The starting design is a nanobody that lies across a largely helical face of its target, a PTS EIIB type-3 domain-containing protein from Facklamia hominis.

Target sequence: MAKKTIMLACGTGMSTSMLYSKIHKIVENEHLDLEVIACSVAEARQLLEEKTVDVLLLGPQVAYLAKKIQEKLADKNTIVAAINRDDYGLANGRKILEQAQALLSE

Starting nanobody: QVQLQESGGGLVQAGGSLRLSCAASGSISSLDALGWYRQAPGKQRELVAVIFEGRLIYADSVKGRFTISRDNAKNTVYLQMDSLRPEDTAVYYCNAISLDNIIDAYWGQGTQVTVSS

Structure prediction before any mutation:
């Protein structure tokens, strides 16, 4: 089975790198068969064209776009959701990863 | 391509007001969202206000004090900032989003707002 890919796309921020590091460490330490990509929204379009992304999580700064982006990605089988605001604010990598894993199992 | 140019920043005392303007030019017919973000030193850039699908969306910290509006004839978005506080000090960035190709984001160069106590 192909490895599943989770993408985090946050506003313009360097905040994405801290969340990426936390989630990546969990994936490595627990030997999860997942790929995690983190980017700004500006980078996301090119990456979404180049890679198959199974779950796209949006940072709170751009969460208002989630429904419309989901509509634009309907033919690519990408699930789009906004990161839970409290988990984002606490940089809770475990909970954010669990959110993505739950979406992958739907 | 879309170009965004902010103006209207400056130094103001707490309790004062400023009005920011952002003129959009270029391929602007496809823009789906126009708005403002801000970034204080050492902090992440945060959403301040955005117009999306006719809806006005504000950060909780600015509700009731800031008003976003748009002049379609001039392709300009405004941020009226009233009852300013020192914590509003930041570089304010205009942002435009097009959803034609999944998502394209455009940013201005930023305008400094400094609120002295």
């Amino acid at each position: 089975m192909a490895k599943k890919t989770i993408m985090l796309a946050c506003g313009t921020g360097m905040s994405t790198s801290m969340l990426y590091s936390k989630i990546h460490k969990i994936v490595e330490n627990e030997h999860l068969d997942l790929e995690v990509i983190a980017c700004s929204v500006a980078e996301a379009r090119q990456l979404l064209e180049e890679k198959t992304v199974d779950v796209l999580l949006l940072g709170p700064q751009v969460a208002y776009l989630a429904k419309k982006i989901q509509e634009k990605l309907a033919d690519k089988n990408t699930i789009v959701a906004a990161i839970n605001r409290d988990d984002y604010g606490l940089a809770n990598g475990r909970k954010i990863l669990e959110q993505a894993q739950a979406l992958l199992s739907e | 391509q879309v170009q965004l140019q902010e103006s209207g920043g400056g130094l103001v005392q707490a309790g004062g007001s400023l009005r920011l303007s952002c003129a959009a030019s270029g391929s602007i017919s496809s823009l789906d969202a126009l708005g403002w973000y801000r970034q204080a030193p050492g902090k992440q850039r945060e959403l301040v206000a955005v117009i999306f699908e006719g809806r006005l969306i504000y950060a909780d910290s600015v509700k009731g004090r800031f008003t976003i509006s748009r002049d379609n004839a001039k392709n300009t978005v405004y941020l009226q900032m009233d009852s300013l506080r020192p914590e509003d000090t930041a570089v304010y960035y205009c942002n435009a989003i097009s959803l034609d190709n999944i998502i394209d984001a455009y940013w201005g160069q930023g305008t400094q707002v400094t609120v002295s106590s």

Numbering runs sequentially along each chain rather than by an antibody scheme. The binder's CDR2 and neighboring residues surround target Tyr64, while its CDR3 stretches over Val41, Arg45, Leu48, Leu65 and Leu73. Its framework hydrogen-bonds to target Thr12, Ser15, Gln61 and Tyr88.

All structures and outcomes here are computed predictions, untested by experiment. Each step mutates the binder and is compared with the baseline, the best design so far.

## Step 1

Is I102Q+I103W predicted to strengthen the binder's hold on the target? Yes, and it becomes the baseline.

In CDR3, Ile102 rests on target Leu48 and Leu73, and Ile103 on Val41. Gln102 makes no lasting contact, but Trp103 spans target Val41, Ala44, Arg45, Leu48, Ile69 and Leu73. Its broad ring probably suits this mostly nonpolar patch well enough to offset the loss of binder Asp104's salt bridge to target Arg45 and binder Leu99's contact with Leu65.

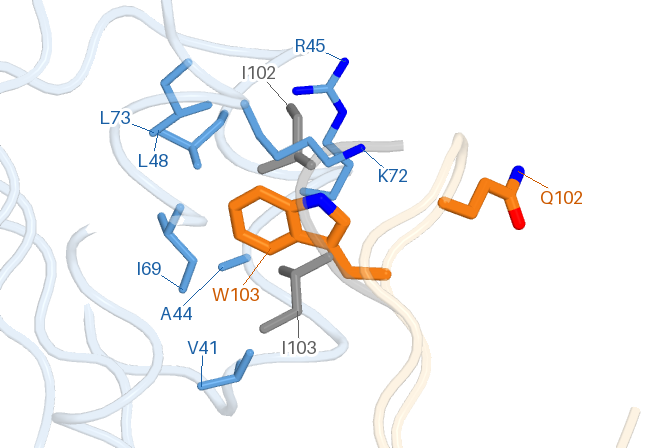
I103W+I102Q near target Val41, Arg45, Leu48 and Leu73, with old side chains gray, new ones orange and target residues blue. Here and below, any dashes link polar atoms that lie close in one sampled model; the discussion ignores those that don't recur across predictions.

## Step 2

Would I regret ordering D32N+D100Y+N101G? Not really; predicted binding is about the same, and the baseline stays.

Binder positions 32 (CDR1), 100 and 101 (CDR3) only graze target Lys68, Lys72 and Arg45, respectively, both before and after. They seem to contribute little at this stage.

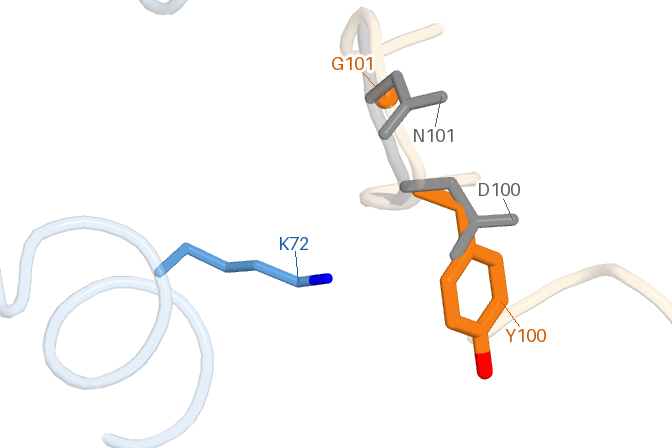
N101G+D100Y near target Lys72.

## Step 3

What does V50A+I97T+L99P+A105P do to predicted binding? It impairs it severely.

Binder Val50, Ile97 and Leu99 lie against target Tyr64, Leu65 and Lys68, while Ala105 brushes Ala42. The variant cannot be placed reliably, so its contacts are unknown. Alanine and threonine offer less nonpolar surface, and the prolines may distort CDR3, where Leu99's backbone hydrogen-bonds to target Lys72.

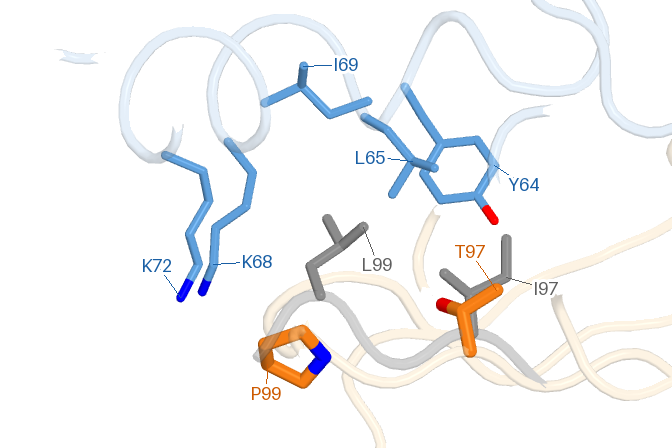
I97T+L99P overlaid on the baseline pose, near target Leu65, Lys68 and Lys72.

## Step 4

Is the predicted effect of N101K+W103Q on affinity positive, negative or null? Strongly negative.

No dependable pose emerges. Glutamine is a small, polar substitute for binder Trp103 on the nonpolar patch, and Lys101 could bring a positive charge near target Arg45, which Asn101 only skims. Either may be responsible.

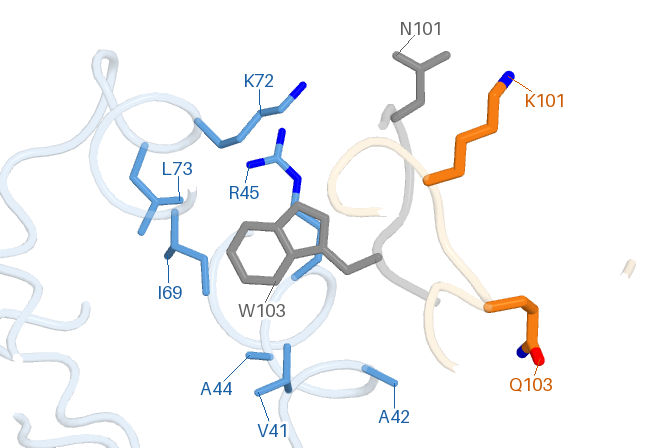
W103Q+N101K overlaid on the baseline pose, near target Val41, Arg45 and Ile69.

## Step 5

In what direction, if any, does L99A+D100Q move predicted binding? Sharply downward.

The binder's position becomes uncertain. Its Asp100 hardly reaches target Lys72 and tolerates the change in step 2, so suspicion falls on shortening Leu99, which leans against target Lys68.

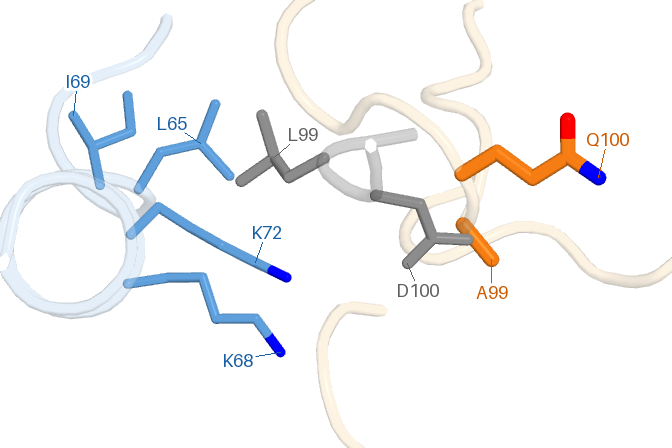
L99A+D100Q overlaid on the baseline pose, near target Lys68 and Lys72.

## Step 6

Does I97F+N101D+A105E strengthen the modelled hold on the target? Yes, and all three mutations carry forward.

In CDR3, Phe97 extends isoleucine's contact with target Leu65 to Val41 and Val62. Asp101 forms a backbone hydrogen bond with target Arg45. Where alanine only brushes target Ala42, Glu105 settles against Gly11, Thr12 and Ala42, hydrogen-bonding to Thr12's side chain and backbone. Framework Tyr37 also gains contacts with target Met14 and Tyr64. Fuller packing and new hydrogen bonds plausibly share the credit.

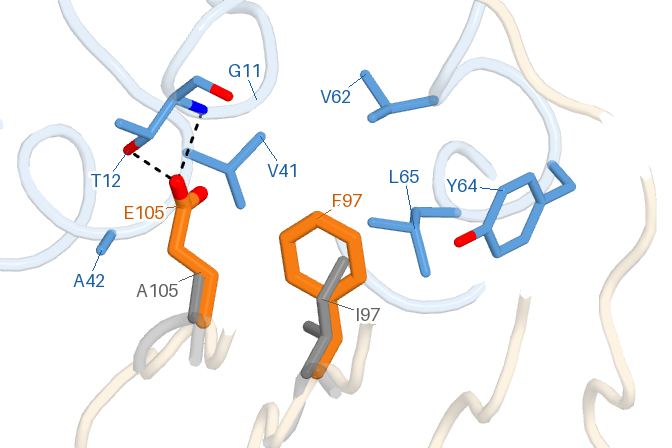
A105E+I97F near target Thr12, Val41, Val62 and Leu65.

## Step 7

Would I regret ordering F52H+I57L+F97Y+D104Y? No, predicted binding improves, making this the baseline.

In CDR2, Phe52 touches target Tyr64, Leu65 and Lys68; His52 keeps only Tyr64, but its polar ring hydrogen-bonds to that residue's backbone. Binder Leu57 and Tyr97 retain their predecessors' partners, and position 104 remains unengaged. The binder's framework Arg45 gains a backbone-to-backbone hydrogen bond with target Gly13. The added bonds may explain the gain, though no mutation is isolated.

In this baseline, binder Asp32 and Asp100 form salt bridges with target Lys68 and Lys72, respectively, and binder Leu99 again touches Leu65.

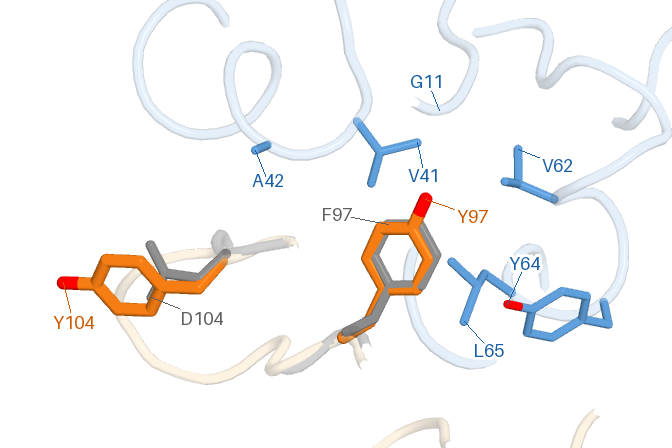
F97Y+D104Y near target Val41, Val62 and Leu65.

## Step 8

What is Y97G+L99M+D100W+W103D expected to do to binding? It weakens it drastically.

No trustworthy complex is found. The binder gives up the rings at 97 and 103, alters Leu99 and loses the charge that pairs with target Lys72. Placing aspartate on the nonpolar patch is probably costly too.

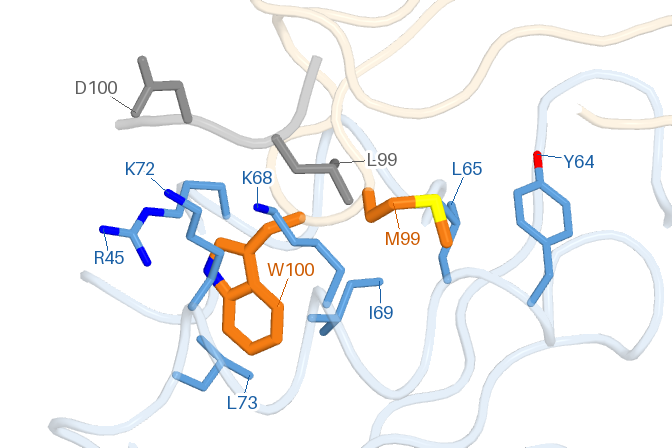
L99M+D100W overlaid on the baseline pose, near target Leu65, Lys68 and Lys72.

## Step 9

Is the computed effect of A33N+Y97Q+D100Q+D101W positive, negative or null? Negative, by a wide margin.

The pose is unresolved. Polar side chains replace binder Ala33, against target Tyr64, and binder Tyr97, against Val41, Val62 and Leu65, likely spoiling the packing. Both aspartates that engage target Lys72 and Arg45 also go.

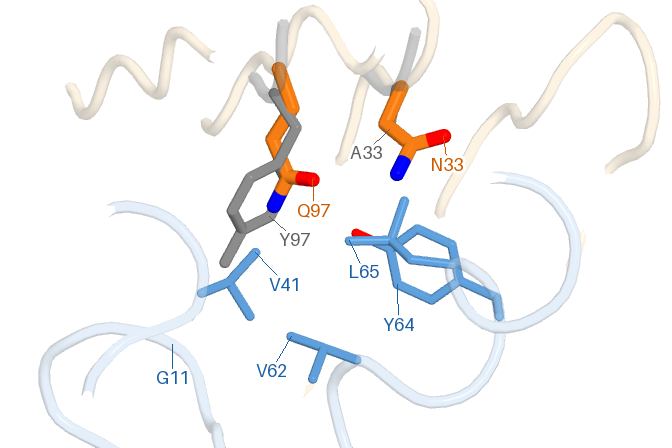
Y97Q+A33N overlaid on the baseline pose, near target Val62, Tyr64 and Leu65.

## Step 10

Which way, if any, does E53D+L57I+S98L+W103I move predicted binding? Downward.

Binder Asp53 trades glutamate's like-charge approach to target Glu71 for a salt bridge with Lys68. Binder Ile57 stays on target Tyr64, and position 98 remains unengaged. Ile103 picks up target Ala42 but loses tryptophan's contacts with Ala44 and Leu48, while the framework lets go of target Met14 and Ser15. These losses apparently outweigh the new bridge and some added packing elsewhere.

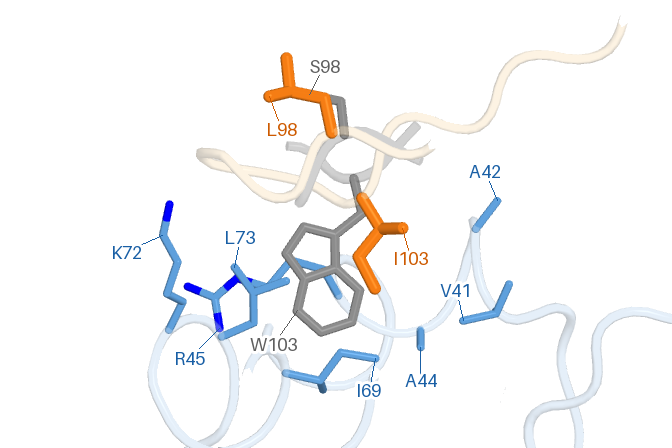
W103I+S98L near target Val41, Ala42, Arg45 and Ile69.

## Step 11

Is D32I+E53K+D100I+E105D predicted to tighten the binder's grip? No, binding gets much weaker.

The model cannot settle on a placement. The isoleucines cannot form salt bridges with target Lys68 and Lys72, and binder Asp105 may be too short to reach Thr12 as glutamate does. Any attraction between binder Lys53 and target Glu71 seems insufficient to compensate.

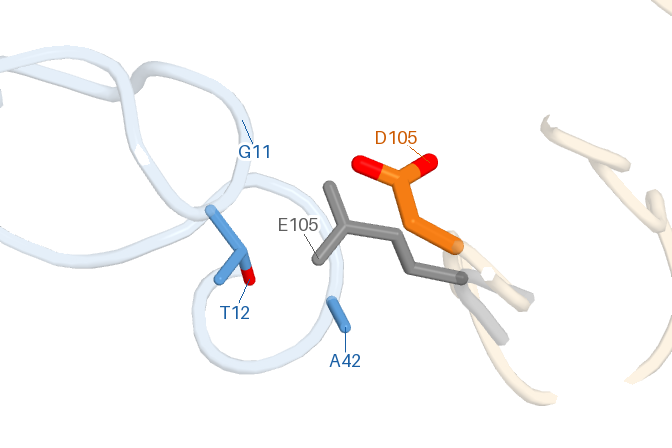
E105D overlaid on the baseline pose, near target Gly11, Thr12 and Ala42.

## Step 12

Would I regret ordering E53D+N95I+D101E+W103Q? Probably; predicted binding is far worse.

The docking is unreliable. Binder positions 53 and 101 keep their charge, and Asn95 only grazes target Tyr64. As in step 4, exchanging binder Trp103 for glutamine is the likeliest cause, although again it is not tested alone.

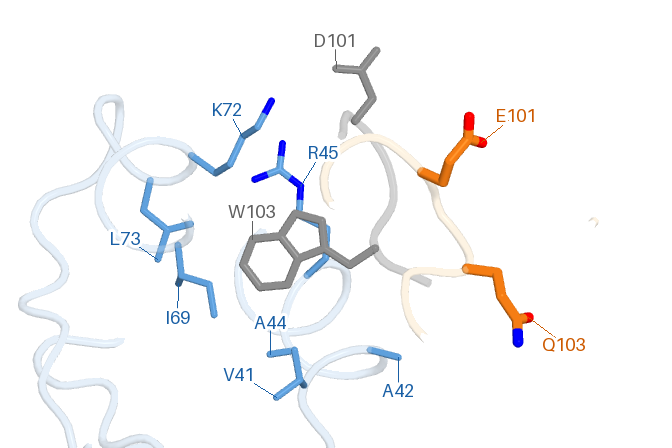
W103Q+D101E overlaid on the baseline pose, near target Val41, Arg45 and Ile69.

## Step 13

What does E53Q+L99R+E105R do to modelled binding? It impairs it greatly.

No clear binding arrangement appears. Gln53 removes a like charge near target Glu71, but Arg99 would put a positive charge beside target Lys68 and Lys72. Arg105 probably cannot reproduce glutamate's hydrogen bonds to target Thr12.

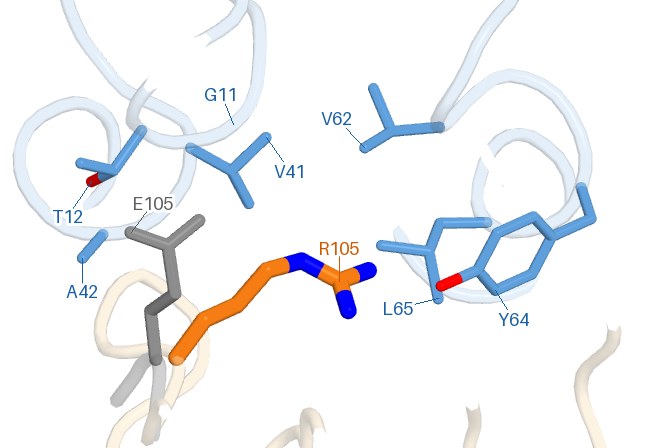
E105R overlaid on the baseline pose, near target Gly11, Thr12 and Ala42.

## Step 14

Is the predicted effect of D32S+A33V+E53D positive, negative or null? Strongly negative.

These modest substitutions leave the pose in doubt. Binder Ser32 lacks the charge to pair with target Lys68, and Val33 may crowd Tyr64. Asp53 is compatible with a defined pose in step 10, which points tentatively to the CDR1 mutations.

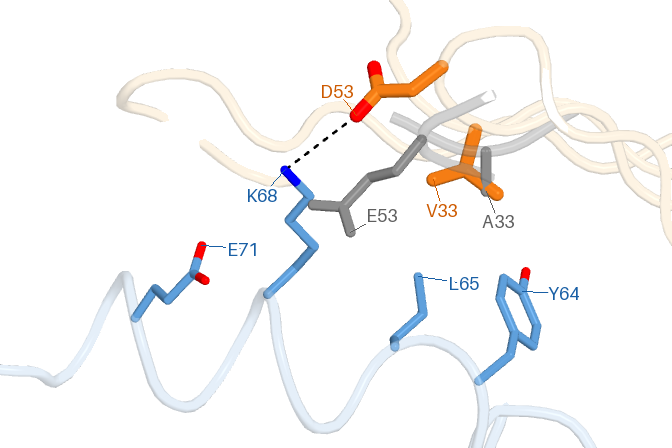
A33V+E53D near target Tyr64, Lys68 and Glu71.

## Step 15

In what direction, if any, does L99I+D100Y shift predicted binding? Downward.

Binder Ile99 keeps target Lys68 but loses leucine's contact with Leu65 and its backbone hydrogen bond to Lys72. Tyr100 only skims target Lys72, and binder Ala33 leaves Tyr64. D100Y is tolerated in step 2, but here it removes a salt bridge, so its cost may depend on the surrounding design.

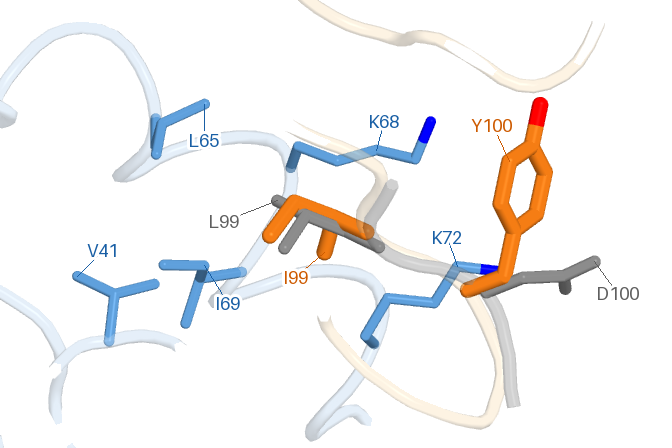
L99I+D100Y near target Leu65, Lys68 and Lys72.

## Step 16

Does Y97D+L99F+D101N+E105L strengthen the predicted hold? No, it weakens it markedly.

The binder has no convincing placement. Its Asp97 would bring charge to target Val41, Val62 and Leu65, while Leu105 has no side-chain group to hydrogen-bond with Thr12. The contributions of binder Phe99 and Asn101 cannot be separated out.

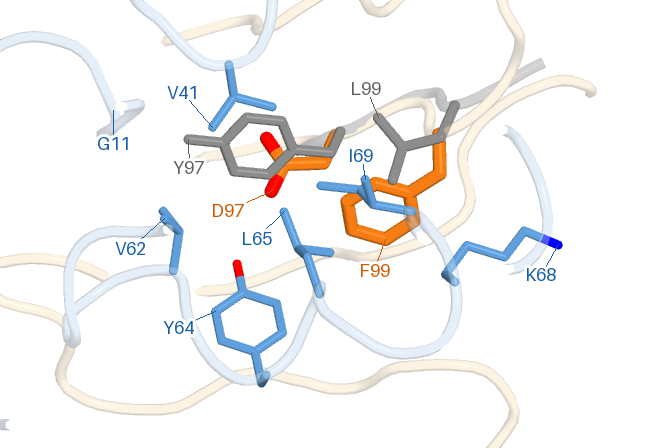
L99F+Y97D overlaid on the baseline pose, near target Val62, Leu65 and Lys68.

## Step 17

Would I regret ordering L57G+W103H? Probably; computed binding falls steeply.

The complex is poorly defined. Binder Gly57 has no side chain to lay against target Tyr64. Histidine is smaller and more polar than binder Trp103, so an aromatic ring alone may not satisfy that patch.

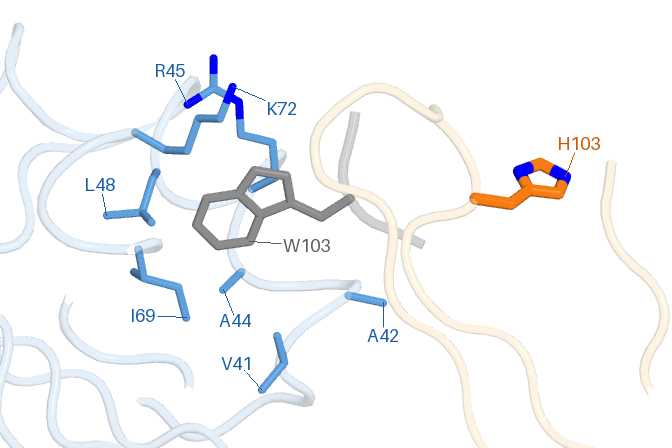
W103H overlaid on the baseline pose, near target Val41, Arg45, Leu48 and Ile69.

## Step 18

What does L57R+W103I do to predicted binding? It impairs it substantially.

Binder Arg57 still lies on target Tyr64, but Ile103 reaches only Val41, Ala42 and Arg45, abandoning Ala44, Leu48, Ile69 and Leu73. The framework also loses its contact with target Met14 and hydrogen bonds to Tyr64 and Ser15. As in step 10, a smaller residue at 103 may unsettle the wider interface.

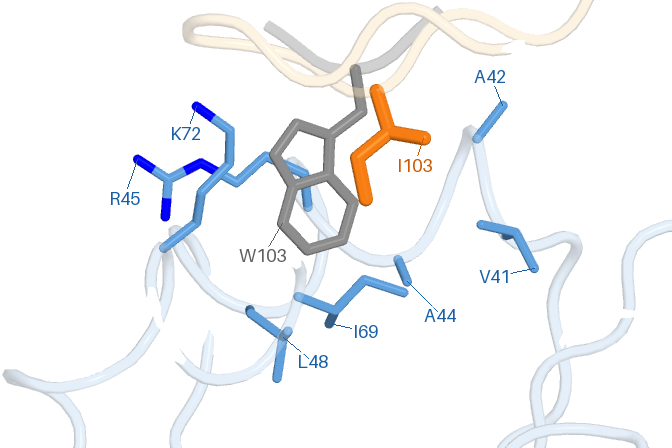
W103I near target Val41, Ala42, Arg45 and Leu48.

## What the predictions favor

The best design comes from step 7 and carries the mutations of steps 1, 6 and 7. It is predicted to bind far better than the start, with a confidently modelled interface.

Final nanobody: QVQLQESGGGLVQAGGSLRLSCAASGSISSLDALGWYRQAPGKQRELVAVIHEGRLLYADSVKGRFTISRDNAKNTVYLQMDSLRPEDTAVYYCNAYSLDDQWYEYWGQGTQVTVSS

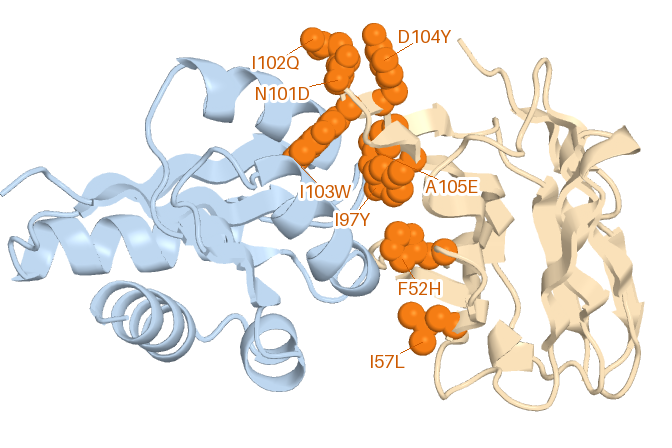
The whole final complex, with the target pale blue, the binder pale orange and side chains that differ from the start as orange spheres.

The predictions favor large aromatic side chains on the target's nonpolar surface: tryptophan at binder 103, spanning Val41, Leu48, Ile69 and Leu73, and phenylalanine or tyrosine at 97, covering Val41, Val62 and Leu65. Binder Leu99 suits target Leu65 and Lys68, while binder Ala33, Val50, His52 and Leu57 enclose target Tyr64.

Around this core, the predictions favor glutamate at binder 105 for hydrogen bonds to target Thr12, and aspartates at 32 and 100 facing target Lys68 and Lys72. Framework Tyr37, Gln44 and Arg45 support the interface along target Gly13, Met14 and Ser15.

The changes to avoid are shrinking Trp103, putting small or nonaromatic polar residues at 97, replacing Leu99 or Glu105, and stripping the acidic partners from the target's lysines. Because the mutations come in groups, these preferences remain inferences about each position.